# Nanobody variants against dihydroneopterin aldolase

Target, dihydroneopterin aldolase: MDKLILKGIRFHGHHGVPEAERQVGGHYEVDATLRCALANSGNTDALADTVNYAEVVARIVEIGTQQSFQLIEALAENIASVILEQFAVDEVHLTVKKLNPPIEQPIDYFAVEIFRNA

Starting nanobody, numbered sequentially rather than by an antibody scheme: AVQLQASGGGFVQPGGSLRLSCAASGFDVSMLNIGWFRQAPGKEREFVSAIGGYDGATYYADSVKGRFTISRDNSKNTVYLQMNSLRAEDTATYYCARVRMRKGRPPPSPDANGVWGQGTQVTVSS

Here is the predicted structure of the unmutated complex.
Amino acid sequence: MDKLILKGIRFHGHHGVPEAERQVGGHYEVDATLRCALANSGNTDALADTVNYAEVVARIVEIGTQQSFQLIEALAENIASVILEQFAVDEVHLTVKKLNPPIEQPIDYFAVEIFRNA
Amino acid sequence: AVQLQASGGGFVQPGGSLRLSCAASGFDVSMLNIGWFRQAPGKEREFVSAIGGYDGATYYADSVKGRFTISRDNSKNTVYLQMNSLRAEDTATYYCARVRMRKGRPPPSPDANGVWGQGTQVTVSS
């Protein structure tokens, strides 16, 4: 089953329940695995025949930087929807991490992991 | 969650004009593929027009090319459908929805998980 793997997509975003957190912003990391057919583009060697991974990364970063959500599961849900709507992708697996979250106890990240299909 | 509300329908004479609005909430409309569809009584819902997120690419069904114009106003978070030179066959309930769309591809299709809200009625009659 063919997959396109995008790992470690990082951006500064303005998400969180407290308004102060949204104003300051924070660091996020997204992993995306996209189920799509690769046999045709592998045979033709043509960009027009494949999912353009650079465009997918750009869309993820644009959503992550230009939208503001209270919950990272809402961020994840909207990233998945845009990928499924705008690219020839049958399934998307996302992990969205809020790095160094501003809570009393220090942790490396808080994350959600979702699976969505077309 | 993203919600879309269609409005602006009404009664108009043949040759007249109307502008429909699709107001988005819960997400910036600039990042969404938005399409207009219409359904006359007893017929299947059919594609009318769409505008792409980010690149703003537009798409029109052959039956409306040259008469309808789709546009987006990011400051109002709204997509518009300007309908000119209206004909009796344009009479339908018009719906807006998120769509699956890729630049240069066949007509956009509704998002499989999309919810069709209440439409706005357009009636073209003398």

All structures and outcomes described here were predicted by computation, and none was measured in an experiment.

## CDR3 and CDR1 around target Gln86

The first design introduced Arg102Phe into CDR3 of the starting nanobody, which had no reliably placed complex from which to read the arginine's contacts. The modelled interface improved greatly, and this became the parent sequence. Phe102 lay against target Gln86, Phe87 and Ala88, where a helix runs into a loop. An aromatic ring probably suited this partly nonpolar patch better than a flexible, charged side chain.

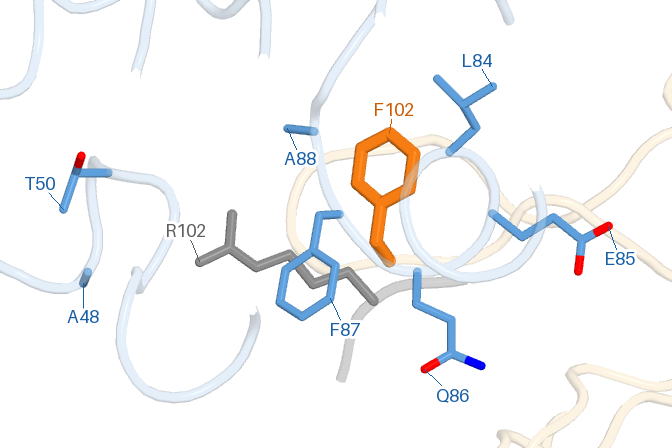
Arg102Phe, with the old side chain in gray, the new one in orange and target residues, including Gln86, Phe87 and Ala88, in blue. In every panel, a dashed line is a polar contact in that particular model; a bond that most other predictions lack is treated as absent in the text.

Met31Asn changed a CDR1 residue that rested against target Glu62, Ile63, Gln66 and Gln67 and hydrogen-bonded through its backbone to Gln86. The mutation was predicted to impair binding severely, and the nanobody could no longer be placed with confidence. The shorter, polar asparagine presumably could not reproduce methionine's packing around target Ile63.

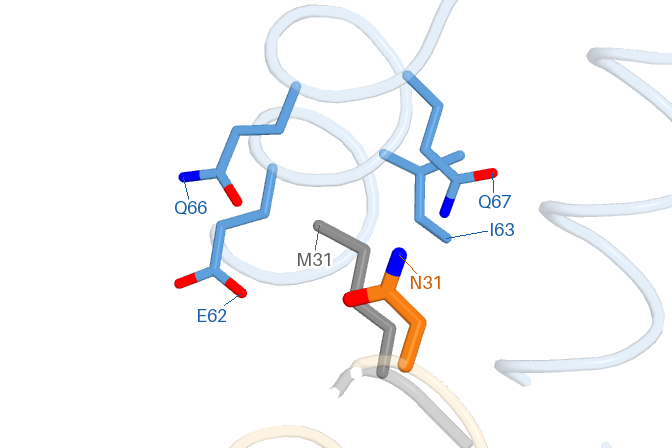
Met31Asn beside target Glu62, Ile63, Gln66 and Gln67.

Next door, Leu32Asn replaced a leucine that only grazed target Gln86. The modelled interface deteriorated sharply, leaving no dependable pose. So slight a contact did not explain the loss, although leucine may have helped to hold CDR1 in shape.

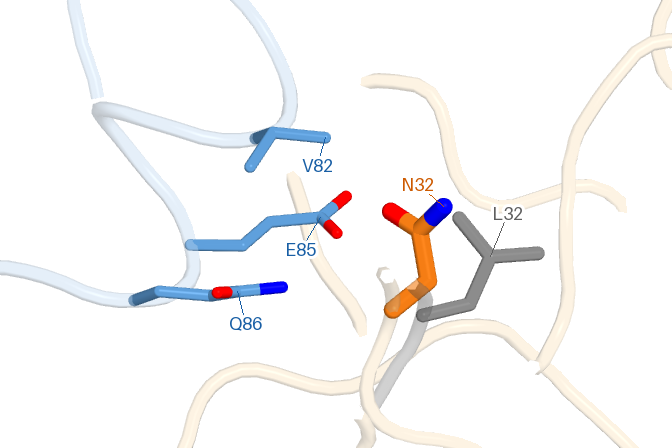
Leu32Asn overlaid on the parent pose, near target Val82, Glu85 and Gln86.

Phe102Asp exchanged the ring lying on target Gln86, Phe87 and Ala88 for a small acid. Predicted binding fell steeply, and no convincing complex emerged. Aspartate offered little nonpolar surface and may also have been repelled by nearby target Glu85. Neither charged residue tried at this position had matched phenylalanine.

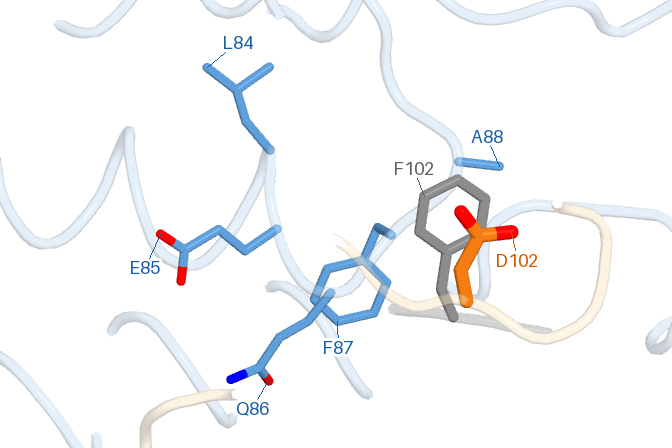
Phe102Asp with the target stretch from Leu84 to Ala88.

Met31Ser put a small hydroxyl side chain in place of the methionine spanning target Glu62, Ile63, Gln66 and Gln67. The result was a large deterioration in the model, with the nanobody's position left uncertain. Like asparagine, serine probably lacked the reach and nonpolar character to cover the end of this target helix.

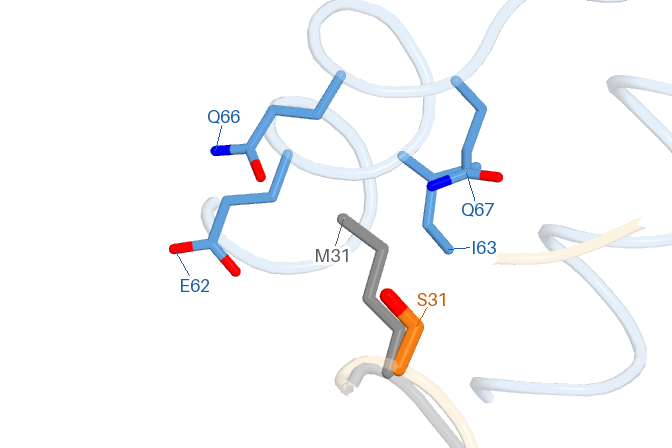
Met31Ser superimposed on the parent pose, with target Glu62, Ile63, Gln66 and Gln67.

## The target helices and their adjoining loops

Phe27Leu altered a CDR1 residue whose ring contacted target Ile63, Gln67, Phe69, Asn78 and Val82. Predicted binding was essentially unchanged, and the parent sequence kept phenylalanine. Leu27 reached only Gln67 and Asn78 on the target, suggesting that a smaller hydrophobic residue could serve without all of the ring's contacts.

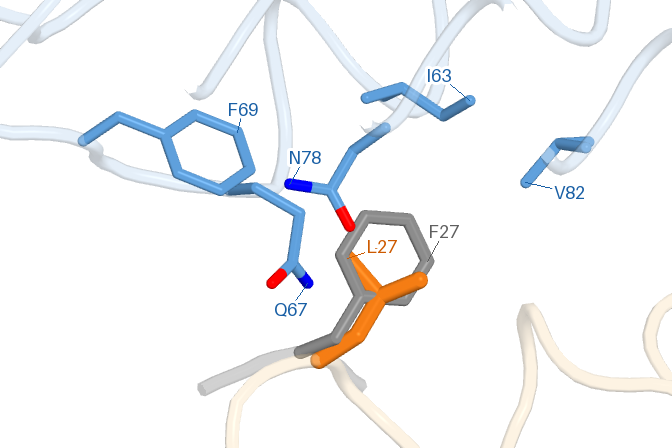
Phe27Leu among target Ile63, Gln67, Phe69, Asn78 and Val82.

In CDR3, Arg100His replaced an arginine that hydrogen-bonded to the target backbone at Leu84 and Val89, leaned on Leu84 and Glu85, and formed a salt bridge with Asp90. This was predicted to impair binding greatly. No trustworthy pose remained, plausibly because histidine, shorter and mostly neutral, could not reach the backbone carbonyls as arginine did.

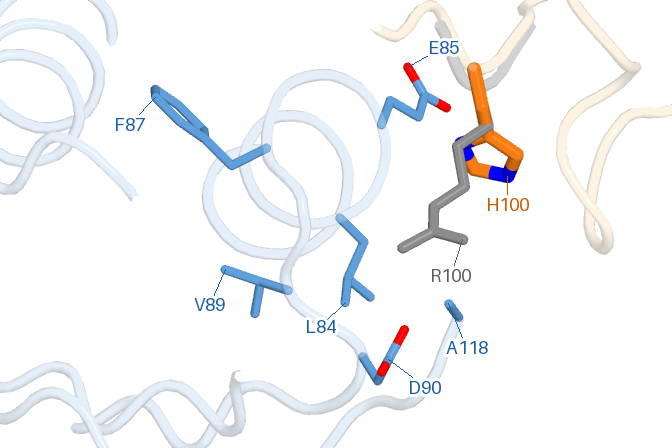
Arg100His laid onto the parent pose, near target Leu84, Glu85, Val89 and Asp90.

The CDR2 mutation Tyr54Lys removed a ring that sat against target Arg59, Glu62 and Gln86. The modelled interface held about level, and the mutation was not carried forward. Lys54 kept contact only with Arg59, bringing like charges together, while binder Asn33 gained packing against target Gln86. That gain, along with lysine's flexibility, may have offset the missing ring.

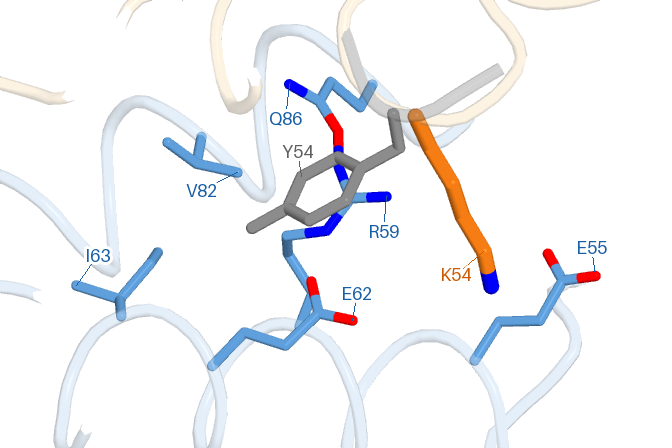
Tyr54Lys with target Glu55, Arg59, Glu62 and Gln86.

One design combined Gly26Thr in CDR1 with Val99Asn in CDR3. The glycine had brushed target Gln67 and Phe69, and the valine had made only marginal contact with target Glu85. Together the mutations caused a major loss of predicted binding, with no well-defined complex. Those light contacts did not account for it. Either mutation might have disturbed its loop's conformation, but their effects could not be separated.

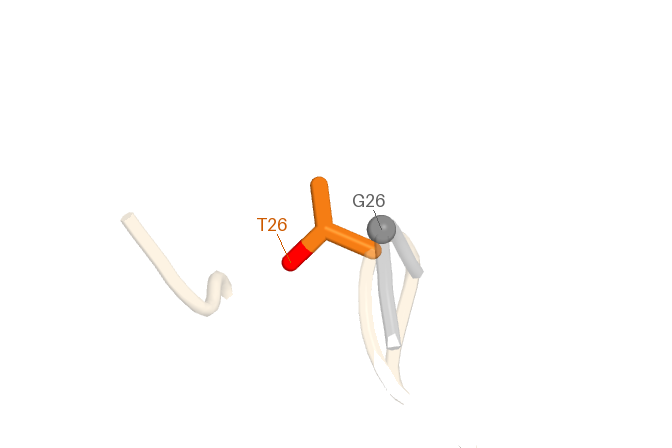
Gly26Thr overlaid on the parent pose, with no target residue close enough to draw.

Met31Val tested a branched hydrophobic residue where methionine met target Glu62, Ile63, Gln66 and Gln67. The modelled interface deteriorated badly, and the pose became unreliable. Taken with asparagine and serine, valine suggested that being nonpolar was not enough, and that methionine's long, flexible shape mattered.

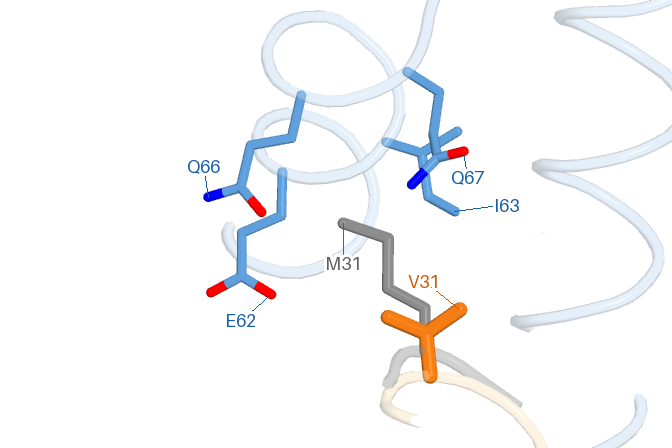
Met31Val next to target Glu62, Ile63, Gln66 and Gln67.

## The base of CDR3 and the contacts near target Gln67 and Arg59

Asn113Ala changed a residue late in CDR3 that had no persistent contact with the target. The mutation was predicted to improve binding and joined Phe102 in the parent sequence. Ala113 made no lasting contact either, and binder Met31 lost its packing against target Glu62. The contacts therefore left the gain unexplained, though an indirect effect on CDR3 shape was possible.

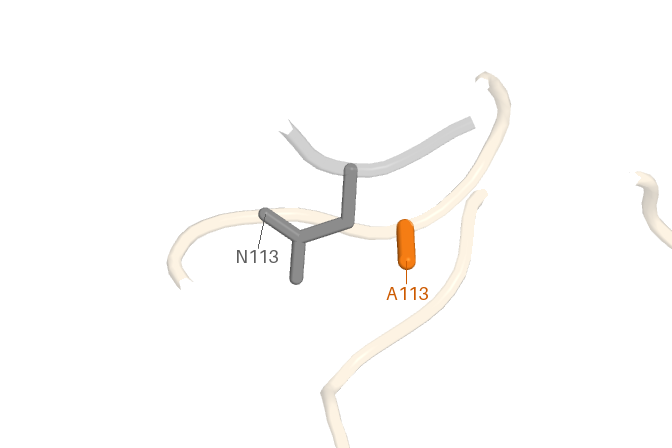
Asn113Ala, with the earlier binder laid onto the new pose and no target residue near enough to show.

With Phe27Ser, a small polar residue replaced the ring set among target Ile63, Gln67, Phe69, Asn78 and Val82. A large deterioration of the modelled interface followed. Ser27 made only a hydrogen bond to target Gln67, and binder Asp28 lost a hydrogen bond to that same residue. Since leucine had been tolerated, position 27 appeared to need hydrophobic bulk, though not necessarily a ring.

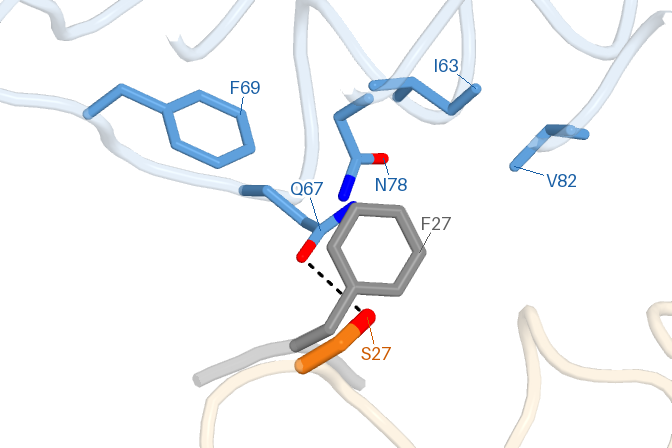
Phe27Ser with target Ile63, Gln67, Phe69, Asn78 and Val82.

Tyr54Asp and Phe102Leu were made together. In the parent sequence, Tyr54 touched target Arg59, Glu62 and Gln86, while Phe102 now covered target Glu85 as well as Gln86, Phe87 and Ala88. The pair was predicted to impair binding and was set aside. Asp54 lost the tyrosine's packing and sat near the like charge of target Glu55, whereas Leu102 kept all but the Glu85 contact. Elsewhere, binder Met31 regained target Glu62, and binder Arg100 added a hydrogen bond to the backbone of target Phe87. Repulsion and reduced packing were both plausible causes, and neither mutation could be singled out.

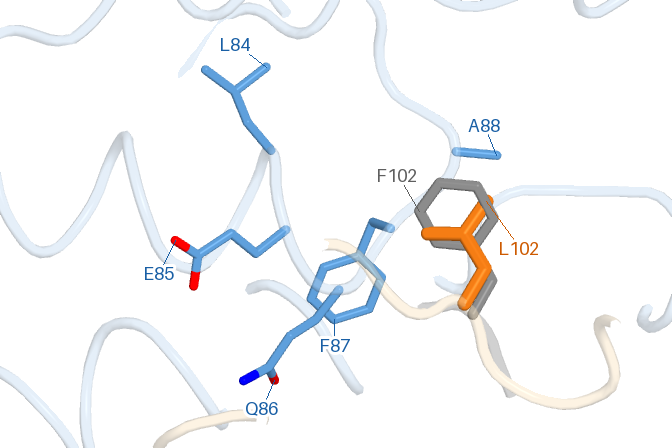
Phe102Leu against target Leu84, Glu85, Gln86, Phe87 and Ala88.

Another design paired Asp28Asn with Tyr54Phe. Asp28 had engaged target Gln67 through packing and through backbone and side-chain hydrogen bonds, and Tyr54 had rested on target Arg59, Glu62 and Gln86. The modelled interface improved, and both mutations entered the parent sequence. Each new residue kept its predecessor's contacts, so these gave no clear explanation. Removing a charge or a hydroxyl may have lowered the cost of shedding water, but the credit belonged to the pair.

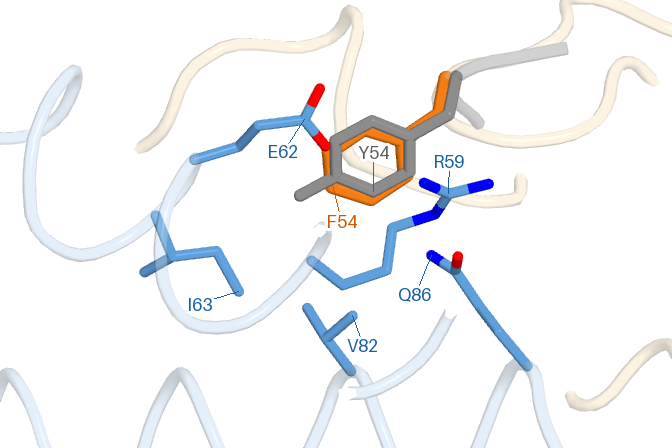
Tyr54Phe near target Arg59, Glu62, Ile63, Val82 and Gln86.

Leu32Tyr was combined with Met101Asp. Leu32 had only skimmed target Gln86, while Met101 in CDR3 shared a backbone-to-backbone hydrogen bond with target Glu85. Predicted binding suffered heavily, and the nanobody had no credible placement. The larger tyrosine might have crowded CDR1, or the aspartate might have been repelled by target Glu85. This design could not distinguish the two.

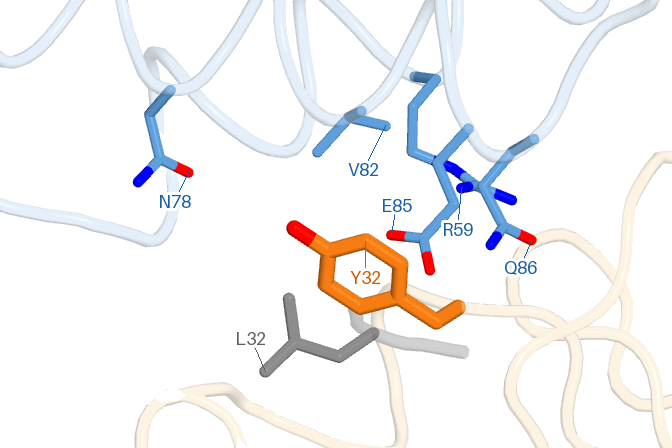
Leu32Tyr with target Arg59, Asn78, Val82, Glu85 and Gln86.

Phe54Ile substituted a branched aliphatic side chain for the ring on target Arg59, Glu62 and Gln86. The modelled interface deteriorated greatly, so phenylalanine stayed. Ile54 touched only Arg59, and binder Phe102 lost its contact with target Glu85. Lysine had given up the same position 54 contacts at little cost in an earlier parent sequence, so loss of the ring was an incomplete explanation. Isoleucine's branching next to the backbone may have fitted this loop poorly.

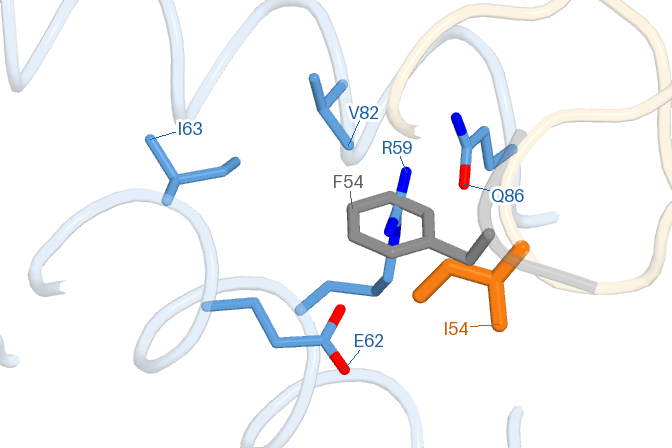
Phe54Ile beside target Arg59, Glu62, Ile63, Val82 and Gln86.

Asn28Leu replaced the CDR1 residue that lay against target Gln67 and hydrogen-bonded to it through both backbone and side chain. Predicted binding stayed much the same, and asparagine was retained. Leu28 lost those hydrogen bonds but nestled against target Gln66 and Gln67, so packing apparently could stand in for the polar contacts.

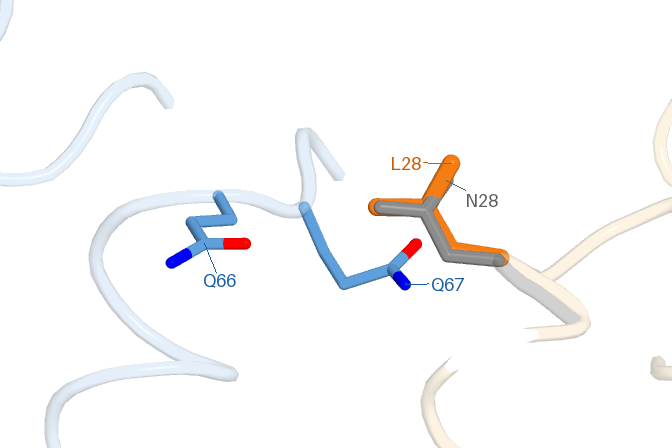
Asn28Leu alongside target Gln66 and Gln67.

## The interface as a whole

The best design carried Asp28Asn, Tyr54Phe, Arg102Phe and Asn113Ala. Its interface was modelled with confidence and was far better than that of the starting nanobody.

Its sequence: AVQLQASGGGFVQPGGSLRLSCAASGFNVSMLNIGWFRQAPGKEREFVSAIGGFDGATYYADSVKGRFTISRDNSKNTVYLQMNSLRAEDTATYYCARVRMFKGRPPPSPDAAGVWGQGTQVTVSS

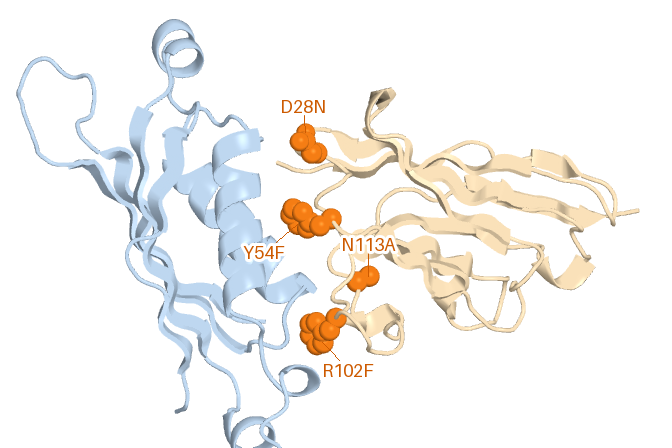
The whole final complex, with the target in pale blue, the binder in pale orange and the side chains that differ from the start as orange spheres.

The predictions favored a binder that covered the target helices around Ile63 and Gln86 with sizeable nonpolar side chains. In CDR1, that meant phenylalanine or leucine at position 27 and the long methionine at 31. Position 28, facing target Gln67, accepted either hydrogen bonding or packing. In CDR2, the best design had phenylalanine at 54 against target Arg59, Glu62 and Gln86, although tyrosine and lysine were also workable.

In CDR3, the models favored phenylalanine at 102, over target Glu85 to Ala88, and arginine at 100, reaching the target backbone at Leu84 and Val89. Polar contacts completed the final interface. Binder Asn33 and Met101 hydrogen-bonded to the backbone of target Glu85, while binder Arg98 and Lys103 formed salt bridges with target Glu85 and Glu55, respectively, though none of these binder residues was varied alone. Leucine at 32 and alanine at 113 were preferred to asparagine despite little or no target contact.

The predictions argued against serine at binder position 27, shorter side chains at 31, isoleucine at 54, histidine at 100 and a charged residue at 102. They also disfavored Gly26Thr with Val99Asn, Tyr54Asp with Phe102Leu, and Leu32Tyr with Met101Asp, each assessed only as a pair.